The site on the FKBP-type PPIase domain of Bdellovibrio bacteriovorus trigger factor poses a mixed chemical problem. Aromatic side chains sit beside polar loops and a strand edge, so a binder has to cover greasy surface while satisfying backbone hydrogen bonds. All structures and effects here come from comparing computed models, and none is measured.

Target sequence: GDIAVINFEGFMGGAPLENGSGTDHHLELGAKQFIEGFEDGIVGMKKGETKTLSLKFPDPYHSAELAGKPVEFKVTLNQIKAKVLP

Starting 88-residue minibinder: SYVSEDDVKLGEIEIDLPEGRKLTAELFQDKDGDLYISLVHYKKDDSGEYEELLEAFVDASSFKDPNDKEAVRKVLKKALNAFAILIR

Modelled complex:
Amino acid sequence: GDIAVINFEGFMGGAPLENGSGTDHHLELGAKQFIEGFEDGIVGMKKGETKTLSLKFPDPYHSAELAGKPVEFKVTLNQIKAKVLP
Amino acid sequence: SYVSEDDVKLGEIEIDLPEGRKLTAELFQDKDGDLYISLVHYKKDDSGEYEELLEAFVDASSFKDPNDKEAVRKVLKKALNAFAILIR
């Protein structure tokens, strides 16, 4: 449904993931296409809030290097936008 | 939200993923001259047709080199790689 506009930065073992960060990503919530726990972690955040999500990549995964490994995502919620309905 | 028919595509890249999936990143300019990146995750169905599973957008207003093909590929690759770690 709603669109979350976020910044995020991924960390593994305390080190930033290479190419694992983004700014002003406009993501539709509810599509269930994100790694487990990511959307649920954003639900209930307030505009301007930063929260660290402790998650785990799926196993198997499309990146064998990341499969099954723990990851932390530092997420800042910049904006929530309602999806326009017909 | 979604890409307008009037927006101009300035570049694109794609990568294949296992199980008939594909990710694309496309740089667009809207009618106001503002740049954005469209990110799409596709899955091929049994008939061989791609079905869109998820679309996301990234504001690209800070990108200054839309006529430099190498710079366009680099910014798209960065955005696509970041998208790839968020999706299942």

Mutations are always in the binder. Each step is made on the baseline, the best design so far.

## Step 1: L54I, F57E, R88E

L54 lies against target Q33 and F34, F57 against target H26, and the terminal R88 hydrogen-bonds to the backbone of target K32 and F34. At first pass, the trio seems to hurt predicted binding. I54 keeps its contacts, but E57 and E88 retain only main-chain bonds. Glutamate cannot replace arginine as a hydrogen-bond donor, which may be part of the cost.

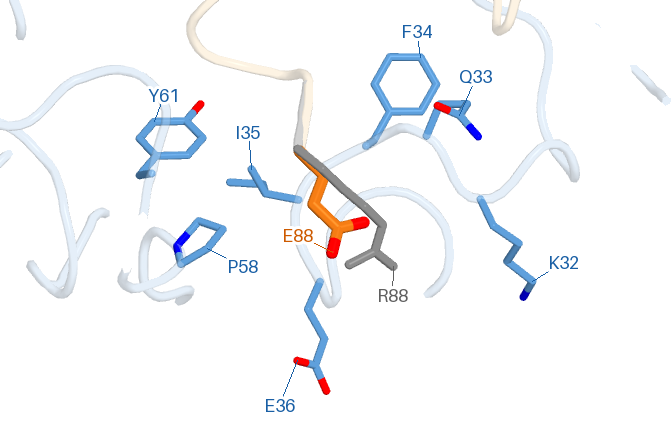
R88E near target K32, Q33 and F34, with the old side chain gray, the new one orange and target residues blue. Throughout, dashed lines are the polar contacts of just the one model drawn; the text counts only contacts that most of the models share.

## Step 2: F57V, L86F, R88V

F57 covers target H26, R88 bonds to the target's K32–F34 loop, and helix residue L86 sits among target F8, F34, F38 and F73. As a result of these mutations, predicted affinity drops sharply. F86 trades target F73 for L27, V57 leaves H26, and V88 adds packing but has no side-chain donor. Any of these could contribute.

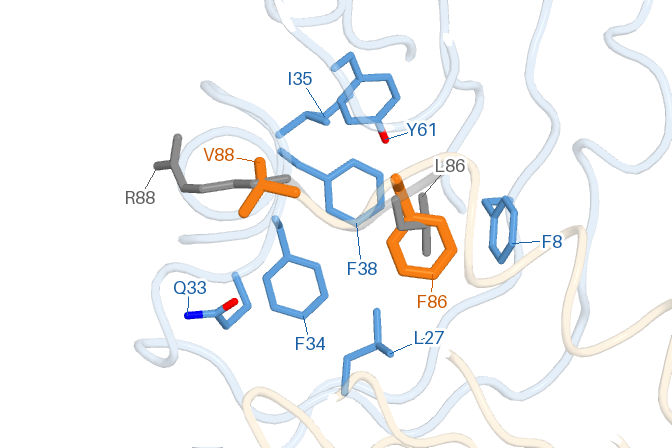
L86F and R88V with target F8, L27, Q33, F34, I35 and F38.

## Step 3: E51V, F57M, N81L

E51 has no stable partner, F57 rests on target H26, and N81 touches target N19. Introducing these mutations is expected to raise binding, and the variant becomes the baseline. M57 and L81 keep the old contacts, V51 makes none, and binder A82 gains a backbone bond with N19. That bond may help, though no single mutation can take the credit.

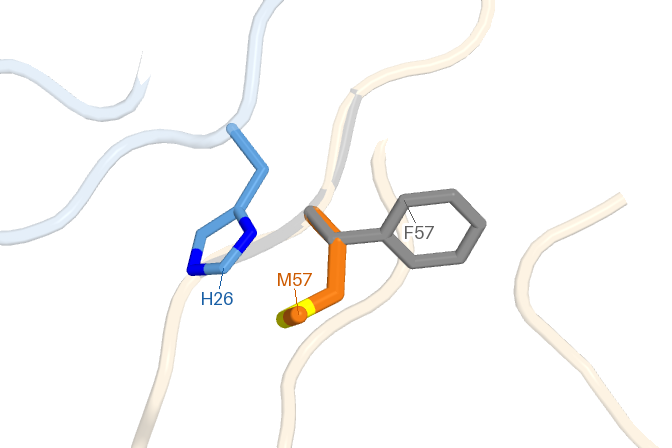
F57M beside target H26.

## Step 4: Y2F, A56V

Y2 rests on target H26 and bonds to its backbone, while A56 only grazes target H26 and L27. The variant behaves as an improved binder in the model, and both mutations carry forward. F2 gives up the hydrogen bond but adds target I3, and V56 reaches target H25 and F34. Valine suits a strand and plausibly fills space that alanine leaves empty.

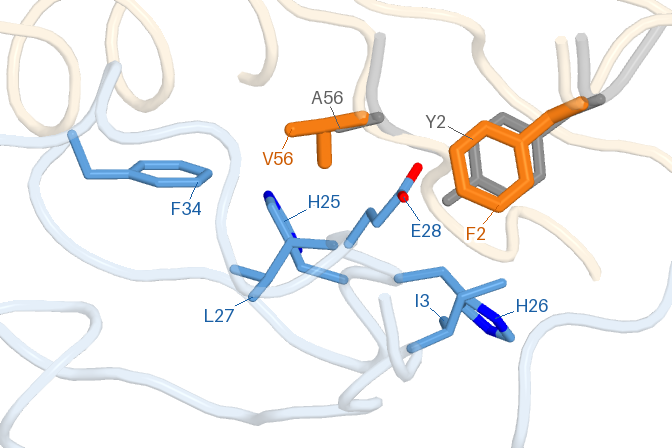
Y2F and A56V with target I3, H25, H26 and F34.

## Step 5: V58A, A84S

V58 contacts target H25, and the backbone of A84 bonds to target Y61 and H62. On a quick look, the pair seems neutral for predicted binding, so the baseline stays. Both new residues keep these contacts, suggesting that neither depends closely on the original side chain.

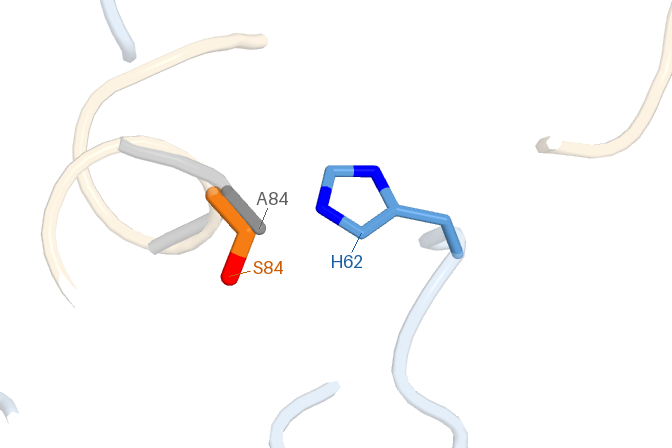
A84S beside target H62.

## Step 6: L17Q, M57N

Binder L17 leans on target H62, and M57 on target H26. With these mutations, computed affinity falls steeply. Q17 keeps its contact and adds a hydrogen bond, whereas N57 holds H26 only through the backbone. Losing nonpolar cover on the histidine is a plausible cause, though Q17 may also pay for shedding water.

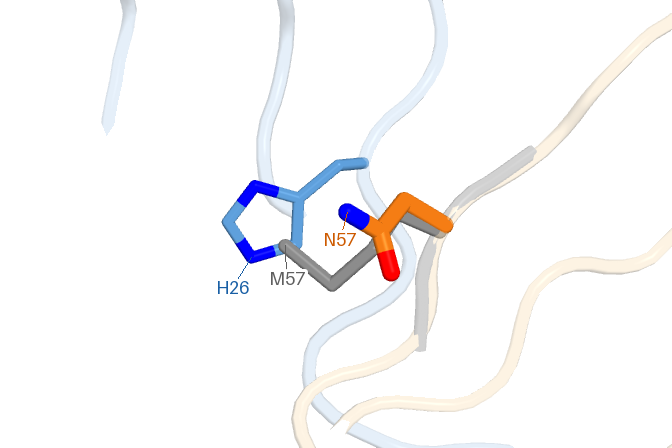
M57N beside target H26.

## Step 7: D59Y, L81T, I85T

D59 pairs backbones with target D24 despite their like charges, and L81 touches target N19. I85 nestles against target L17, F57 and F73, its backbone bonded to target Y61. Introducing the three mutations is predicted to lower binding greatly. T81 keeps N19, Y59 abandons D24 for H26, and T85 retains only L17. Threonine is probably too small and polar for that aromatic recess.

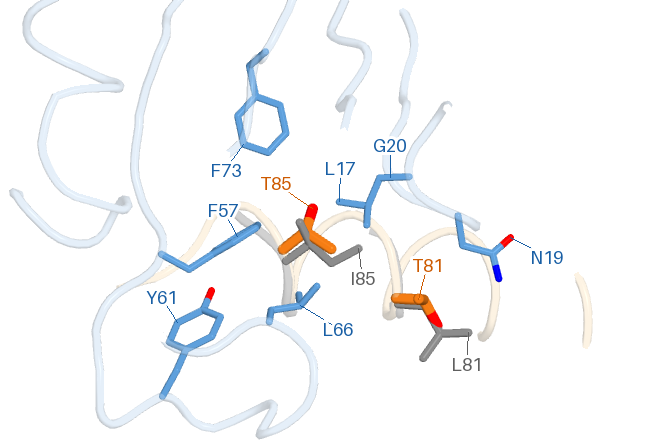
I85T and L81T with target L17, N19, F57, Y61 and F73.

## Step 8: F2W, D59F, L86V

F2 covers target I3 and H26, D59 pairs with target D24, and L86 occupies the phenylalanine cluster. The variant models as a severely compromised binder. W2 and V86 keep their partners, but F59 loses the D24 bond, and binder I85 loses target L17, F57 and Y61. Weaker strand pairing and a shifted helix could both matter.

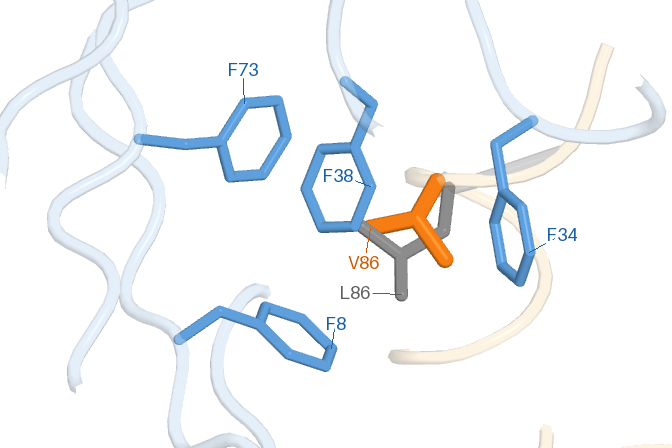
L86V among target F8, F34, F38 and F73.

## Step 9: L39N, M57H, L81N

L39 brushes target H25, M57 pairs with target H26, and L81 meets target N19. A first pass suggests serious harm to predicted binding. N81 keeps its partner and N39 has none. H57 now pairs with target D24 and binder E55 with H26, so the strand appears to slip by two residues, pulling binder L54 and V56 off target F34.

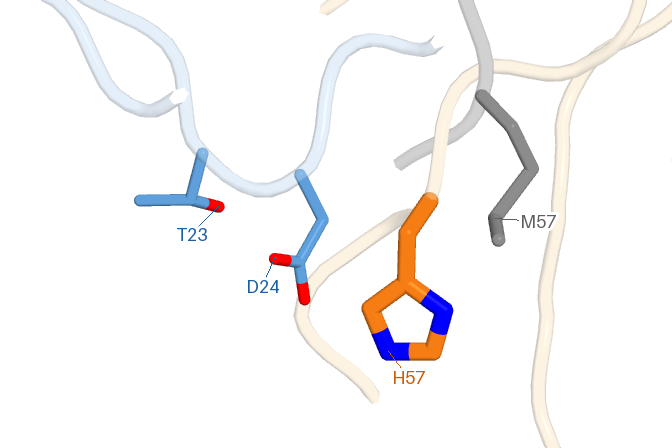
M57H near target T23 and D24, with the old binder laid onto the new pose.

## Step 10: V56Y, V58T, R88Y

V56 touches target H25 and F34, V58 touches H25, and R88 bonds to the target's K32–F34 loop. As a result of the mutations, modelled affinity decreases. All three new residues form hydrogen bonds, yet the arginine's bonds to K32 and F34 vanish and binder F2 leaves the target. Those losses may outweigh the gains.

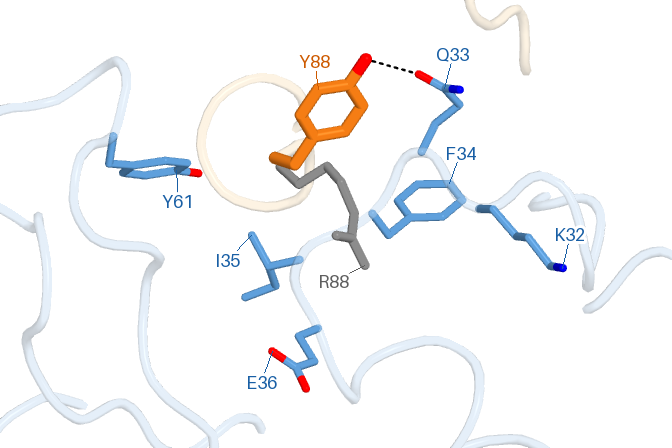
R88Y with target K32, Q33 and F34.

## Step 11: F2N, M57F, A84P

F2 lies on target I3 and H26, M57 on H26, and A84 bonds to target Y61 and H62. Introducing this set should, by prediction, lower binding substantially. F57 and P84 keep their contacts, but N2 loses both partners. Binder I85 also loses target Y61, and L86 loses target F73, perhaps because proline distorts the helix end.

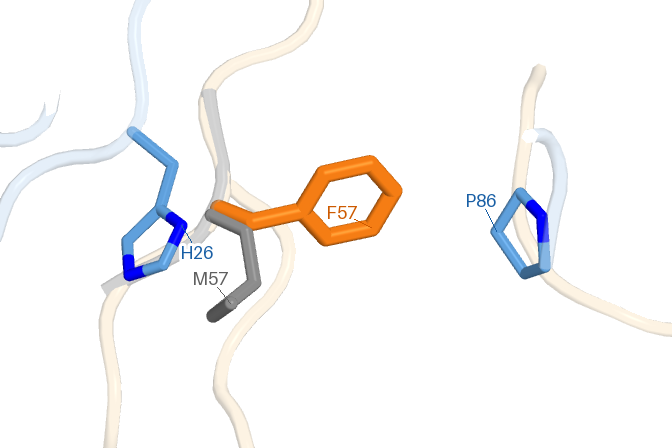
M57F with target H26 and P86.

## Step 12: L81W, I85L, L86E

L81 touches target N19, while I85 and L86 share the target's aromatic pocket. The variant is predicted to be a far poorer binder. The model cannot place it reliably, so its contacts are unknown. Burying a glutamate among phenylalanines is a likely problem, though the mutations are not separated.

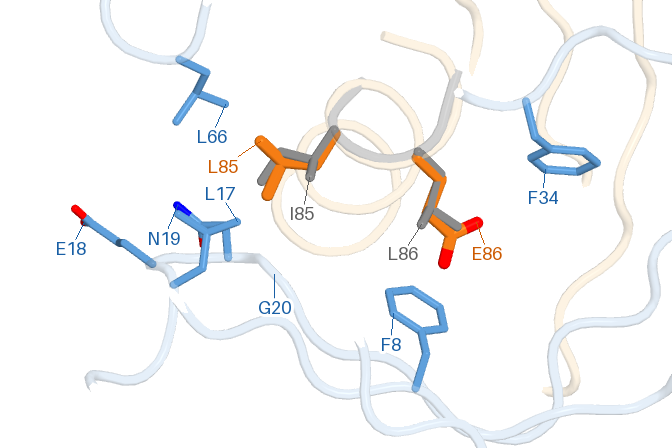
I85L and L86E near target F8, L17 and F34, with the variant laid onto the earlier design's pose.

## Step 13: L39H, D59Y

L39 skims target H25, and D59 pairs with target D24. At a glance, these mutations seem very damaging to predicted binding. H39 finds no lasting partner, Y59 moves to target H26, and binder E55 pairs with target E28, suggesting a displaced strand. Every aromatic tried at 59 removes the charge clash but loses the D24 bond.

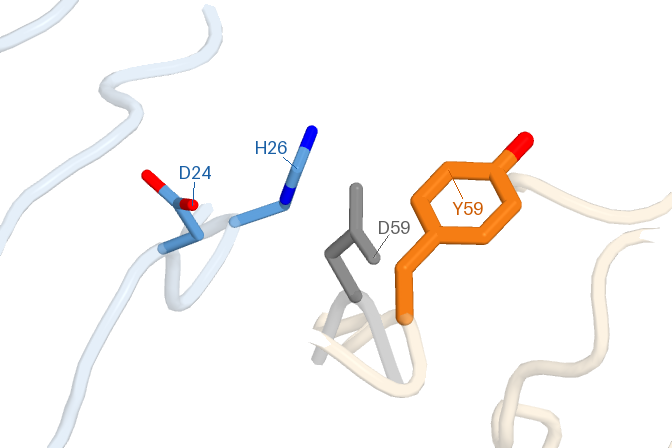
D59Y with target D24 and H26.

## Step 14: R21D, M57N, I87Y

R21 grazes target H62, M57 covers target H26, and I87 touches H62 while its backbone bonds to target Y61. Following these mutations, predicted affinity decreases heavily. Y87 adds a bond to H62 and D21 loses contact, while both N57 and binder F2 stop covering H26. The echo of step 6 casts suspicion on M57N.

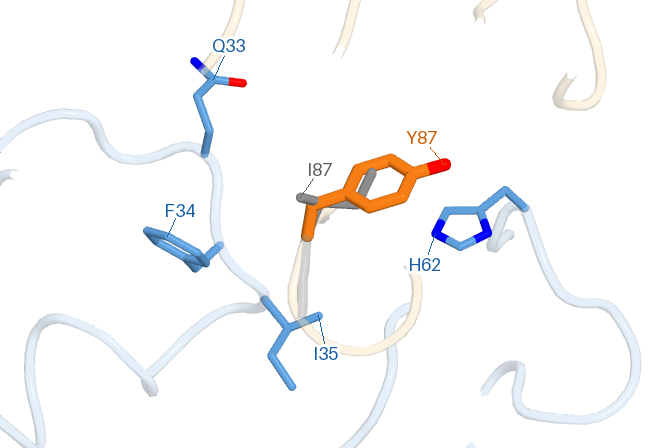
I87Y with target Q33, F34, I35 and H62.

## Step 15: R21L, V56L

R21 lies at the fringe of target H62, and V56 spans target H25 and F34. Introducing the two leucines is expected to lower binding. L21 remains peripheral, while L56 swaps H25 for target L27. Since tyrosine at 56 also appears in a weaker design, valine's compact shape may fit best.

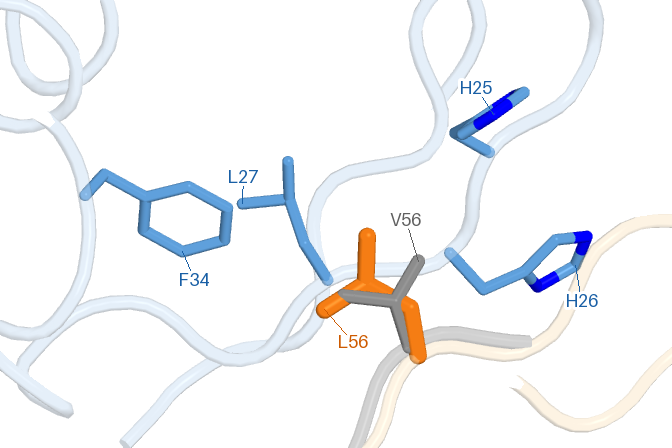
V56L with target H25, L27 and F34.

## Step 16: A82D, A84L

A82 bonds through its backbone to target N19, and A84 to target Y61 and H62. The variant behaves, in the model, about like the baseline and is not adopted. D82 exchanges N19 for target G20, and L84 keeps its bonds while adding packing on H62. Both positions appear to have room for larger side chains.

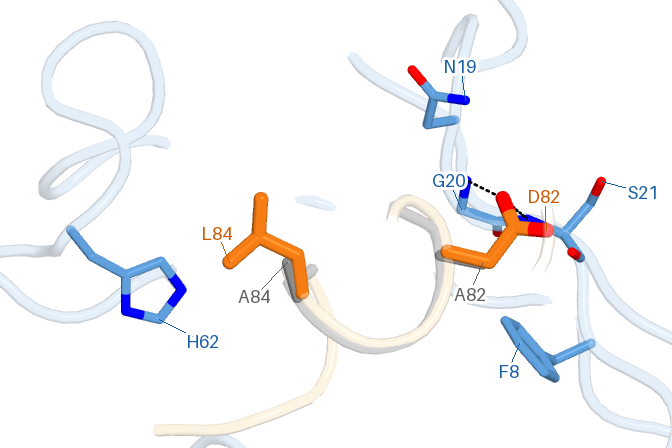
A82D and A84L with target N19, G20 and H62.

## Step 17: I85H, L86V

I85 contacts target L17, F57 and F73, and L86 sits in the phenylalanine cluster. On a quick pass, the pair seems to hurt predicted binding. V86 keeps its partners, but H85 turns toward target N19 and loses F57, F73 and Y61. As with threonine, a polar residue here probably leaves the recess poorly filled.

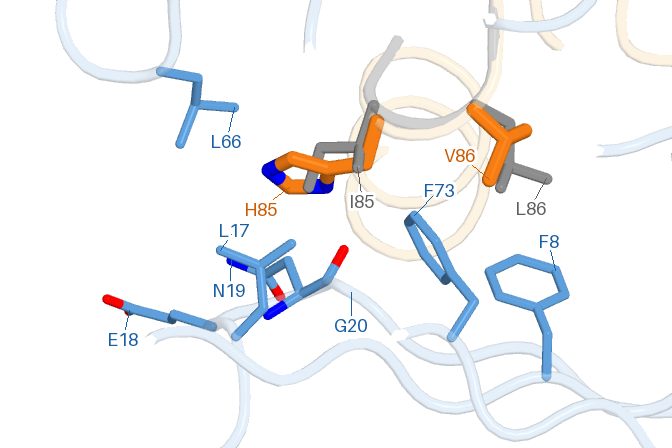
I85H and L86V with target F8, L17, N19 and F73.

## What the target wants

The best design comes from step 4 and carries Y2F, E51V, A56V, F57M and N81L. Its interface is confidently modelled, and its predicted binding is far better than the start's.

Final sequence: SFVSEDDVKLGEIEIDLPEGRKLTAELFQDKDGDLYISLVHYKKDDSGEYVELLEVMVDASSFKDPNDKEAVRKVLKKALLAFAILIR

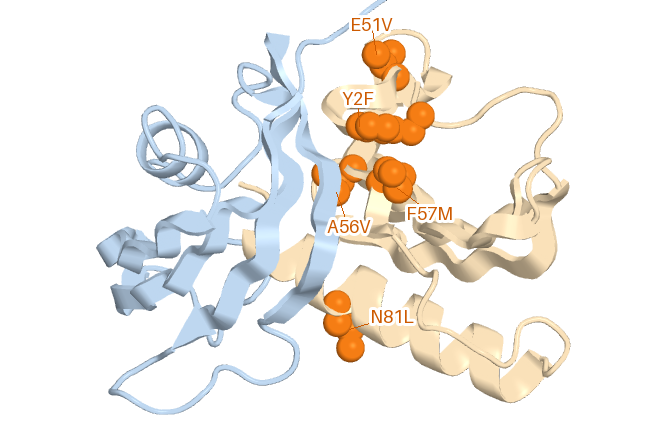
The final complex, with the target pale blue, the binder pale orange and side chains that differ from the start as orange spheres.

The predictions favor aliphatic anchors at binder I85 and L86, set into the pocket of target F8, F34, F38, F57 and F73. Beside them, arginine at 88 supplies hydrogen bonds to the backbone of target K32 and F34.

They also favor a binder strand paired with target D24–H26, with valine at 56, methionine at 57 and aspartate retained at 59. Binder F2 adds nonpolar cover on target I3 and H26. Positions 58, 82 and 84 look more tolerant.

The models argue against polar residues at 57, 85 and 86, aromatics at 59, larger residues at 56 and proline at 84, although each was tried only alongside other mutations. New hydrogen bonds do not appear to make up for lost packing or a strand out of register.